# Binding a strand edge on a probable RNA 2'-phosphotransferase

An exposed β-strand edge poses a double chemical problem. Its backbone offers hydrogen bonds that water already satisfies, and the side chains around it mix nonpolar surface with polar groups that are costly to bury unpaired. This was the kind of site presented to a 64-residue minibinder by a probable RNA 2'-phosphotransferase from Thermoprotei. All structures and effects on binding described here were computed, not measured.

Target sequence: MRPVYICTKCGAPTEETTHCGTKTRLLLSAESREKLSHLMSYLLRHNPGIVGLNMDKEGWVEISELVEAIRNRWPKGNYSWVRQGHVLAVALLDPKGRYQVEANKVRTIYGHSRELGINIQYEVDNDSKVLYHGTALKNLEKIMREGVKPMKRKYVHLTTDPRDAYEAATRHSTNTAILTIDAECLRKSGYKVYIATQRIRLAKYVPPQCIITINYF

Starting binder: MDNVDFSEERLDNLRLTQSAFPAKGGIVRQKAIYRAPDGKLYHLKVKLDEKTNDLKIKAKRMKQ

Predicted complex (target, then binder):
Amino acid sequence: MRPVYICTKCGAPTEETTHCGTKTRLLLSAESREKLSHLMSYLLRHNPGIVGLNMDKEGWVEISELVEAIRNRWPKGNYSWVRQGHVLAVALLDPKGRYQVEANKVRTIYGHSRELGINIQYEVDNDSKVLYHGTALKNLEKIMREGVKPMKRKYVHLTTDPRDAYEAATRHSTNTAILTIDAECLRKSGYKVYIATQRIRLAKYVPPQCIITINYF
Amino acid sequence: MDNVDFSEERLDNLRLTQSAFPAKGGIVRQKAIYRAPDGKLYHLKVKLDEKTNDLKIKAKRMKQ
Repeated sequence: MRPVYICTKCGAPTEETTHCGTKTRLLLSAESREKLSHLMSYLLRHNPGIVGLNMDKEGWVEISELVEAIRNRWPKGNYSWVRQGHVLAVALLDPKGRYQVEANKVRTIYGHSRELGINIQYEVDNDSKVLYHGTALKNLEKIMREGVKPMKRKYVHLTTDPRDAYEAATRHSTNTAILTIDAECLRKSGYKVYIATQRIRLAKYVPPQCIITINYF
Repeated sequence: MDNVDFSEERLDNLRLTQSAFPAKGGIVRQKAIYRAPDGKLYHLKVKLDEKTNDLKIKAKRMKQ
């Protein structure tokens, strides 16, 4: 991840060293940004309870409560430096578009553990023809037999860009595969395709017959 | 070599997914499992030349 700066004129977080015609000020080093983003993602997707966060049924948390929880109740490492401006910067500039901010609340828009019971209303994608999924090569035999299942999450994560699939797979394994999925086959099989972000799509299941190609090394 | 039915859309997808991987000397080589429109499965060896955008495919029917 790149460092985050703050514009001294308008107060906007940015990855650029100049904004509004002036030099920006460092807000988050690349390392601190990555650590904070990882912690925020973990708490909002998987375990808000470890720090006593109040999360509503649509995944929303008060930003001030998230800051308080991170600063004072996270049991590992020192995050006492974290302020609302840091949380906002991580959420607004996330290169994967994982966060949504409304007024004084923040959530992840997708990727929640199934056990949290989060129910977000997504718009339906009726237009995409192909979608991509990155996985470890070791999973291919099971995927060819059983398809792609959401496992511990509510949805299978799909992307409109195969580079996103490649990057996602390489974060978890050195031996990777990219699946090309026929989106119309999903729809005809009874599985809606939901829009999470500009590039991320969600489906409850990918049947094996809807997998067109599996590219690997 | 088997007679494999590739639609133009499927060939364009092979080029796109190949380009997601790093090239060596301007050439990307991959293996693939491909499902033809009739449902038959093939093992592919795919070679993309990034300068010419030329795509070469060798296909072998997978045994079932």

In the starting model, the binder's first strand paired with the target's strand from Ile212 to Tyr216. The binder's first helix and the following loop covered a neighbouring target surface that included Tyr132, Pro162, Tyr166 and Ile178. Each round made a change to the reference, meaning the best design so far, and was compared with it. The starting binder was the first reference.

## Round 1: Phe21His

Binder Phe21, in the loop after the helix, rested against target Tyr166, Ile178, Asn215 and Phe217. Changing it to histidine was predicted to diminish binding greatly. The variant could not be placed reliably on the target. Histidine keeps a flat ring but adds polar nitrogens, which probably suited this largely nonpolar patch poorly.

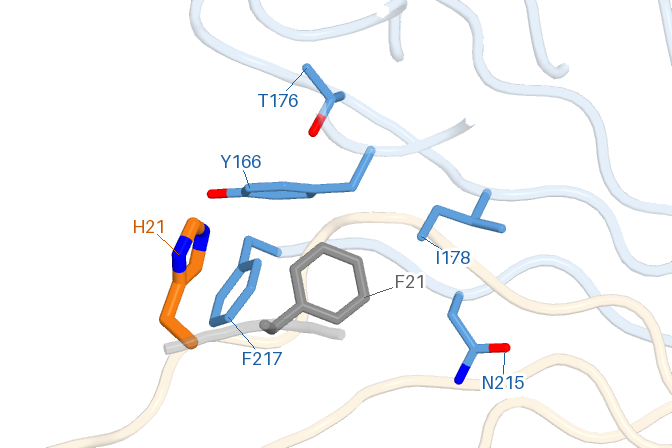
Phe21His overlaid on the reference pose, with the old side chain in gray, the new one in orange, and target residues including Tyr166, Ile178 and Phe217 in blue. Each close-up shows one of several predicted models, with close polar atoms joined by dashes; some don't hold up in repeat predictions, and the text doesn't count them.

## Round 2: Leu14Gln

Leu14, on the binder's helix, only grazed target Thr213 and Asn215. With glutamine there, the design ranked far lower, and its position on the target was uncertain. Such slight contacts hardly explain so large a loss. Leucine may instead have supported the binder's own hydrophobic packing.

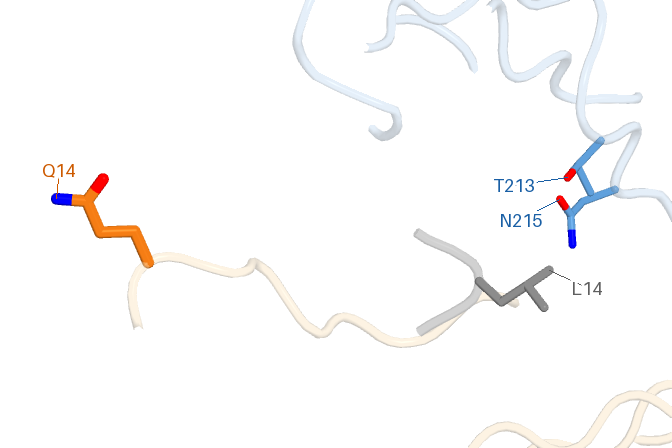
Leu14Gln superimposed on the reference pose, beside target Thr213 and Asn215.

## Round 3: Arg29Val

In the binder's first strand, Arg29 made glancing contact with target Phe217. Valine left the ranking essentially unchanged and was not carried forward. It had no consistent target contact, although binder Ile33 now met target Tyr216. The arginine apparently contributed little to the interface.

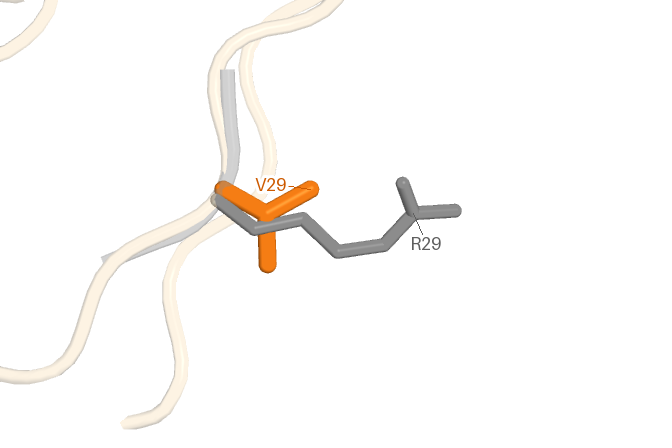
Arg29Val, with no target residue near enough to be drawn.

## Round 4: Phe21Arg

Arginine replaced the binder's Phe21 ring, which lay among target Tyr166, Ile178, Asn215 and Phe217. The variant was far inferior by the score. No dependable model of the complex emerged. As with histidine, the likely difficulty was putting a strongly hydrated group, this time a charged one, against nonpolar surface.

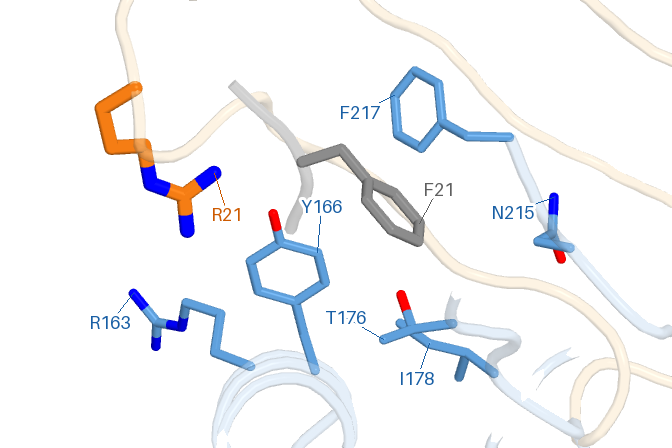
Phe21Arg laid onto the reference pose, near target Arg163, Tyr166, Ile178 and Phe217.

## Round 5: Ile33Lys

Ile33, in the binder's first strand, leaned on target Met144 while its backbone hydrogen-bonded to that of target Ile214. Lysine at this position ranked far lower, leaving the binding geometry unresolved. Since lysine can form the same backbone bonds, the loss probably came from trading a hydrophobic, strand-favoring side chain for a flexible, charged one.

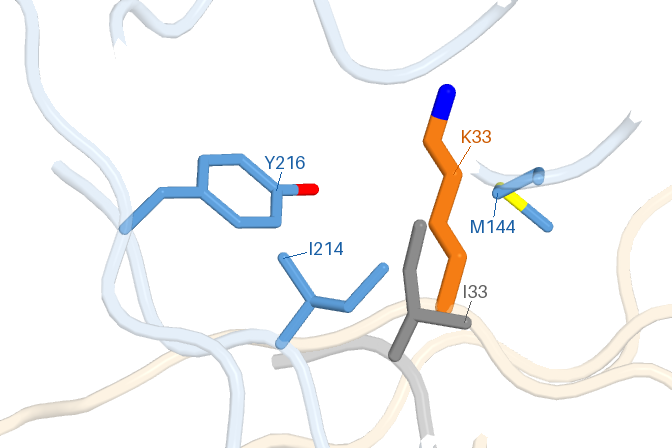
Ile33Lys overlaid on the reference pose, with target Met144, Ile214 and Tyr216.

## Round 6: Tyr34Lys

The next residue along the binder's strand, Tyr34, lay against target Ile212. A change to lysine was predicted to diminish binding. The modelled complex was too uncertain to show new contacts, but a broad aromatic ring plausibly covered the isoleucine better than a thin, charged chain could.

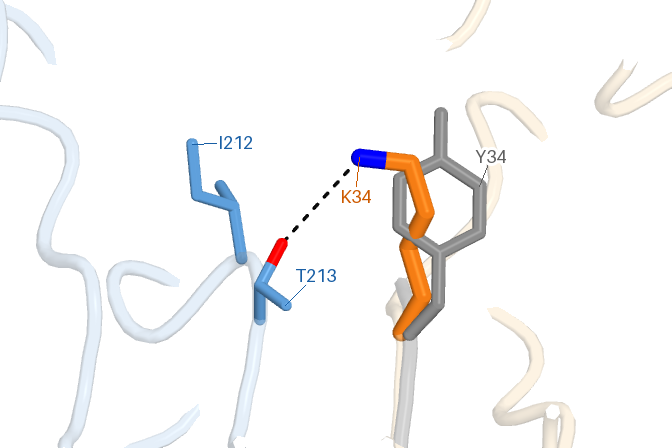
Tyr34Lys beside target Ile212 and Thr213.

## Round 7: Ala32Asn

Binder Ala32, also in the pairing strand, touched target Asn215. Asparagine made the design much inferior by the score, and no convincing placement was found. Two amides can hydrogen-bond, but they need room to align, and the space occupied by alanine's methyl group may have been too tight.

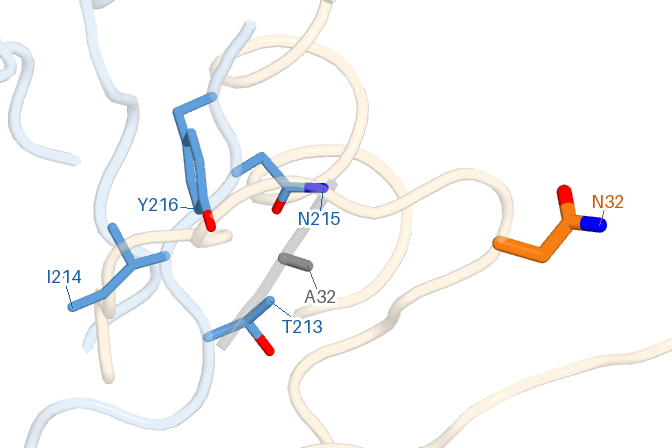
Ala32Asn on the reference pose, alongside the target strand from Thr213 to Tyr216.

## Round 8: Arg35Ser

Arg35, in the binder's first strand, hydrogen-bonded to the backbone of target Pro208 and Ile211. It also lay against target Gln209 and Ile212, pairing backbone to backbone with the latter. The serine variant ranked far below the reference and had no well-defined bound arrangement. Serine was presumably too short to reach the backbone carbonyls that arginine engaged.

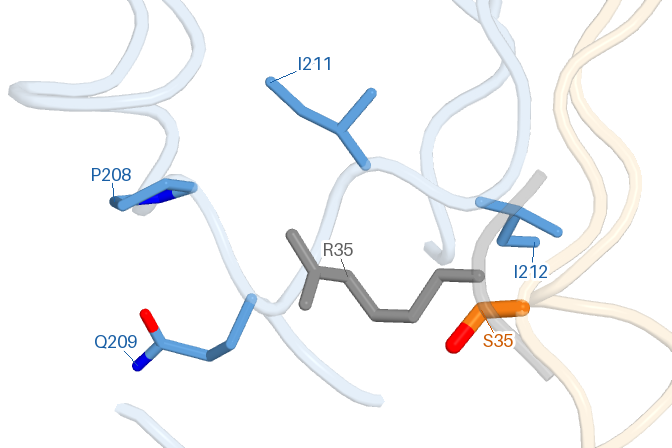
Arg35Ser superimposed on the reference pose, with target Pro208, Gln209, Ile211 and Ile212.

## Round 9: Arg35Ile

Binder Arg35, with its bonds to the backbone of target Pro208 and Ile211, was next changed to isoleucine. Predicted binding was sharply diminished, and the complex again could not be modelled with confidence. Isoleucine suits strands and offers nonpolar surface, but its side chain donates no hydrogen bonds. Together with serine, it suggested that this position needed both reach and donor groups.

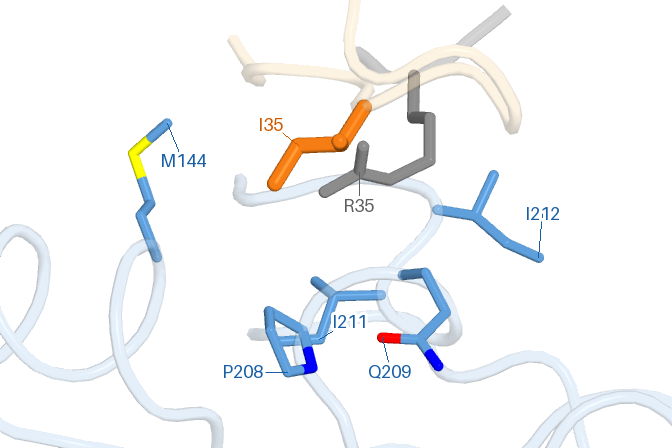
Arg35Ile laid onto the reference pose, near target Met144, Pro208, Ile211 and Ile212.

## Round 10: Leu14Asn

Asparagine took the place of binder Leu14, the helix residue that brushed target Thr213 and Asn215. By the score, this design was far inferior. Its contacts could not be assigned reliably. Amides of two different lengths had now fared alike, which pointed to lost hydrophobic character, perhaps compounded here by asparagine's low helix propensity.

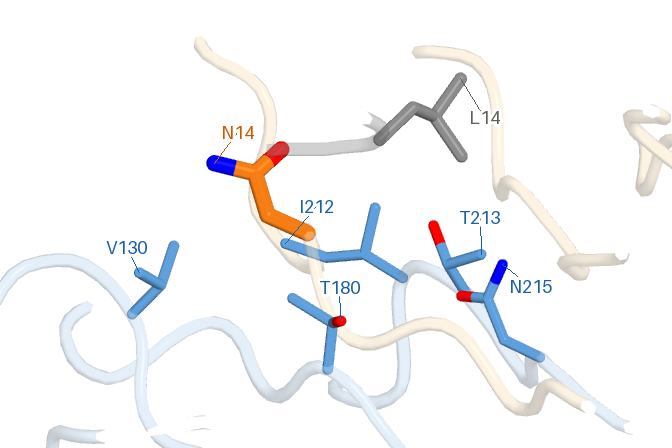
Leu14Asn overlaid on the reference pose, with target Val130, Thr180, Thr213 and Asn215.

## Round 11: Lys31Arg

Lys31, in the binder's first strand, rested on target Tyr216, and their backbones were hydrogen-bonded. Arginine ranked about level with the reference, so lysine stayed. The new residue preserved both the pairing and the packing. Either long, positively charged side chain seemed able to lie along the tyrosine.

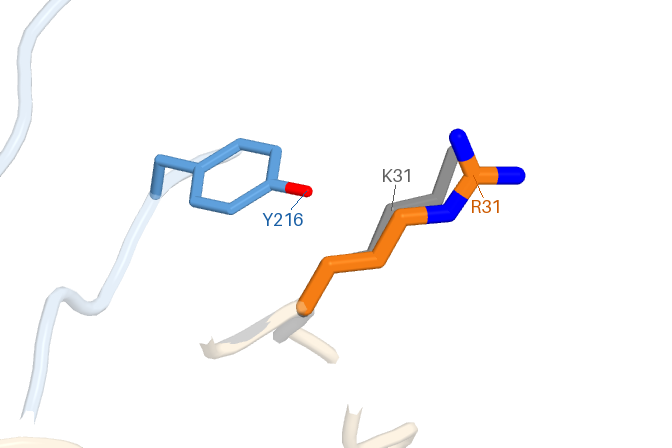
Lys31Arg next to target Tyr216.

## Round 12: Pro22Ile

Pro22, in the binder's loop, sat against target Tyr166. Replacing it with isoleucine was predicted to diminish binding severely, and the variant found no trustworthy position on the target. Nonpolar character alone was evidently insufficient. Proline may have fitted the tyrosine ring better, or its restricted backbone may have held neighbouring binder Phe21 in place.

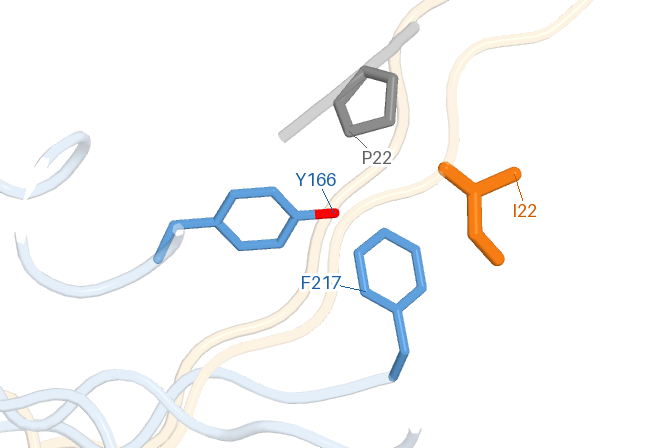
Pro22Ile on the reference pose, beside target Tyr166 and Phe217.

## Round 13: Phe21Leu

Leucine was tried in place of binder Phe21, which contacted target Tyr166, Ile178, Asn215 and Phe217. The two designs were comparable by the score, and phenylalanine was retained.

Leu21 still met target Tyr166 and Phe217. Nearby, binder Thr17 now rested on target Ile178 and Asn215, giving up its hydrogen bond to the latter and its contact with target Tyr132. Binder Ile33 also reached target Tyr216. Set beside histidine and arginine, leucine suggested that hydrophobic bulk mattered more at position 21 than aromaticity.

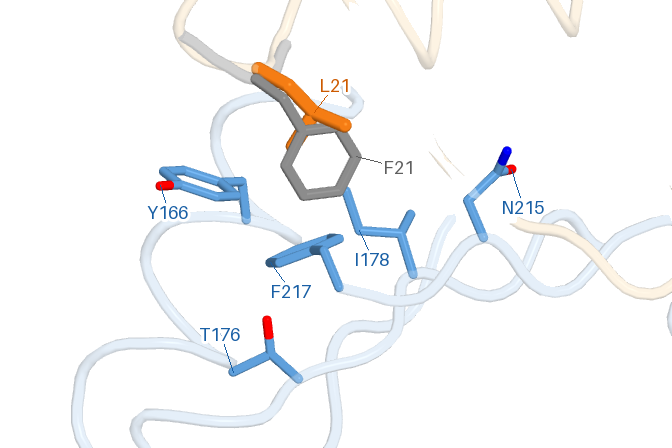
Phe21Leu among target Tyr166, Thr176, Ile178, Asn215 and Phe217.

## Round 14: Ala32Ser

Serine added a hydroxyl to binder Ala32, the strand residue lying against target Asn215. The ranking hardly moved, and the change was not kept. Ser32 hydrogen-bonded to that asparagine, while binder Tyr34 gained contact with target Thr213. Serine was probably small enough to fit where asparagine had not, though its new bond may only have repaid the cost of removing water from the hydroxyl.

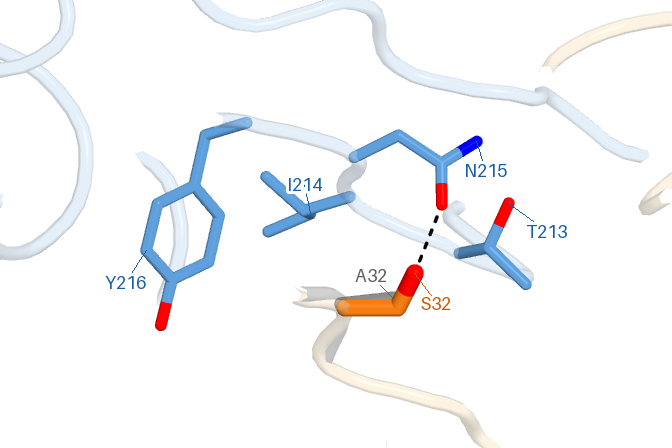
Ala32Ser alongside target Thr213, Ile214, Asn215 and Tyr216.

## Round 15: Thr17Val

On the binder's helix, Thr17 touched target Tyr132 and Pro162 and hydrogen-bonded to target Asn215. Valine, which has nearly the same shape with a methyl in place of the hydroxyl, was predicted to boost binding. This variant became the reference.

Val17 nestled against target Tyr132, Ile178 and Asn215, without the hydrogen bond or the proline contact. In this partly nonpolar setting, better packing and easier burial probably outweighed the lost bond.

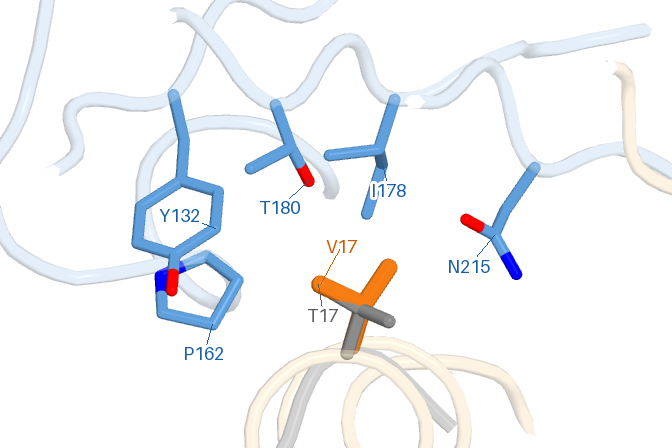
Thr17Val with target Tyr132, Pro162, Ile178, Thr180 and Asn215.

## Round 16: Val46Leu

Val46, in the binder's second strand, had no persistent contact with the target. Changing it to leucine, with Val17 already in place, gave a design that ranked higher and was kept. Leu46 just reached target Asn215. So light a touch does not readily explain the gain, and the longer side chain may also have filled space within the binder behind the interface.

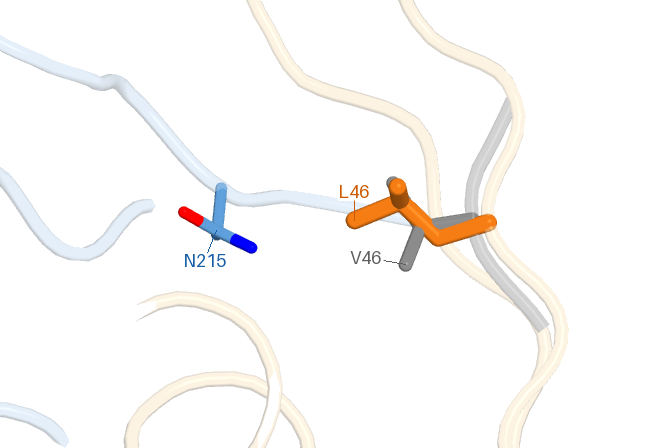
Val46Leu near target Asn215.

## The resulting design: Thr17Val + Val46Leu

The best design overall carried Thr17Val + Val46Leu. It ranked far higher than the starting binder, and its interface was predicted with confidence.

Final binder: MDNVDFSEERLDNLRLVQSAFPAKGGIVRQKAIYRAPDGKLYHLKLKLDEKTNDLKIKAKRMKQ

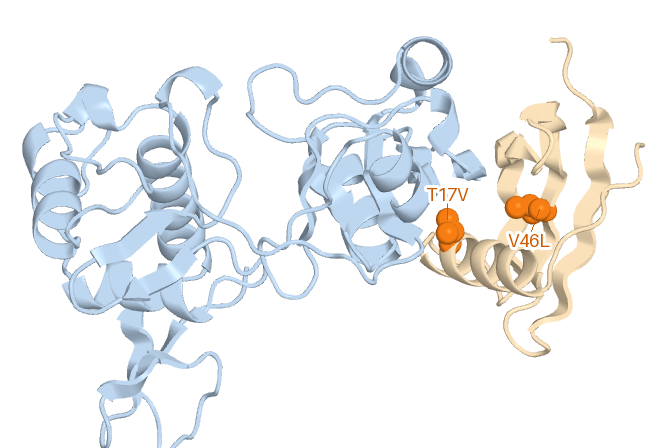
The whole final complex, with the target in pale blue, the binder in pale orange, and the side chains from Thr17Val + Val46Leu as orange spheres.

## What this target wants from a binder

The predictions favored a binder strand whose positions 31, 33 and 35 paired with the backbone of target Tyr216, Ile214 and Ile212. Along it, they favored isoleucine at 33 against target Met144, tyrosine at 34 over target Ile212, and arginine at 35 to reach the backbone of target Pro208 and Ile211. Binder position 32 suited a small residue, alanine or serine. Position 31 accepted lysine or arginine, and the peripheral position 29 accepted arginine or valine.

On the binder's helix and loop, the preferred side chains at the tested positions were nonpolar: valine at 17 against target Tyr132 and Ile178, phenylalanine or leucine at 21 against target Tyr166 and Phe217, and proline at 22. Binder Asn13 hydrogen-bonded to target Tyr132 and Thr180, although its importance was not tested. Leucine was favored at binder positions 14 and 46 despite little direct contact, possibly because it supported the fold.

The changes to avoid, by these predictions, were polar or charged replacements at binder positions 14, 21, 33 and 34, a side chain as large as asparagine at 32, and the loss of Pro22 or Arg35.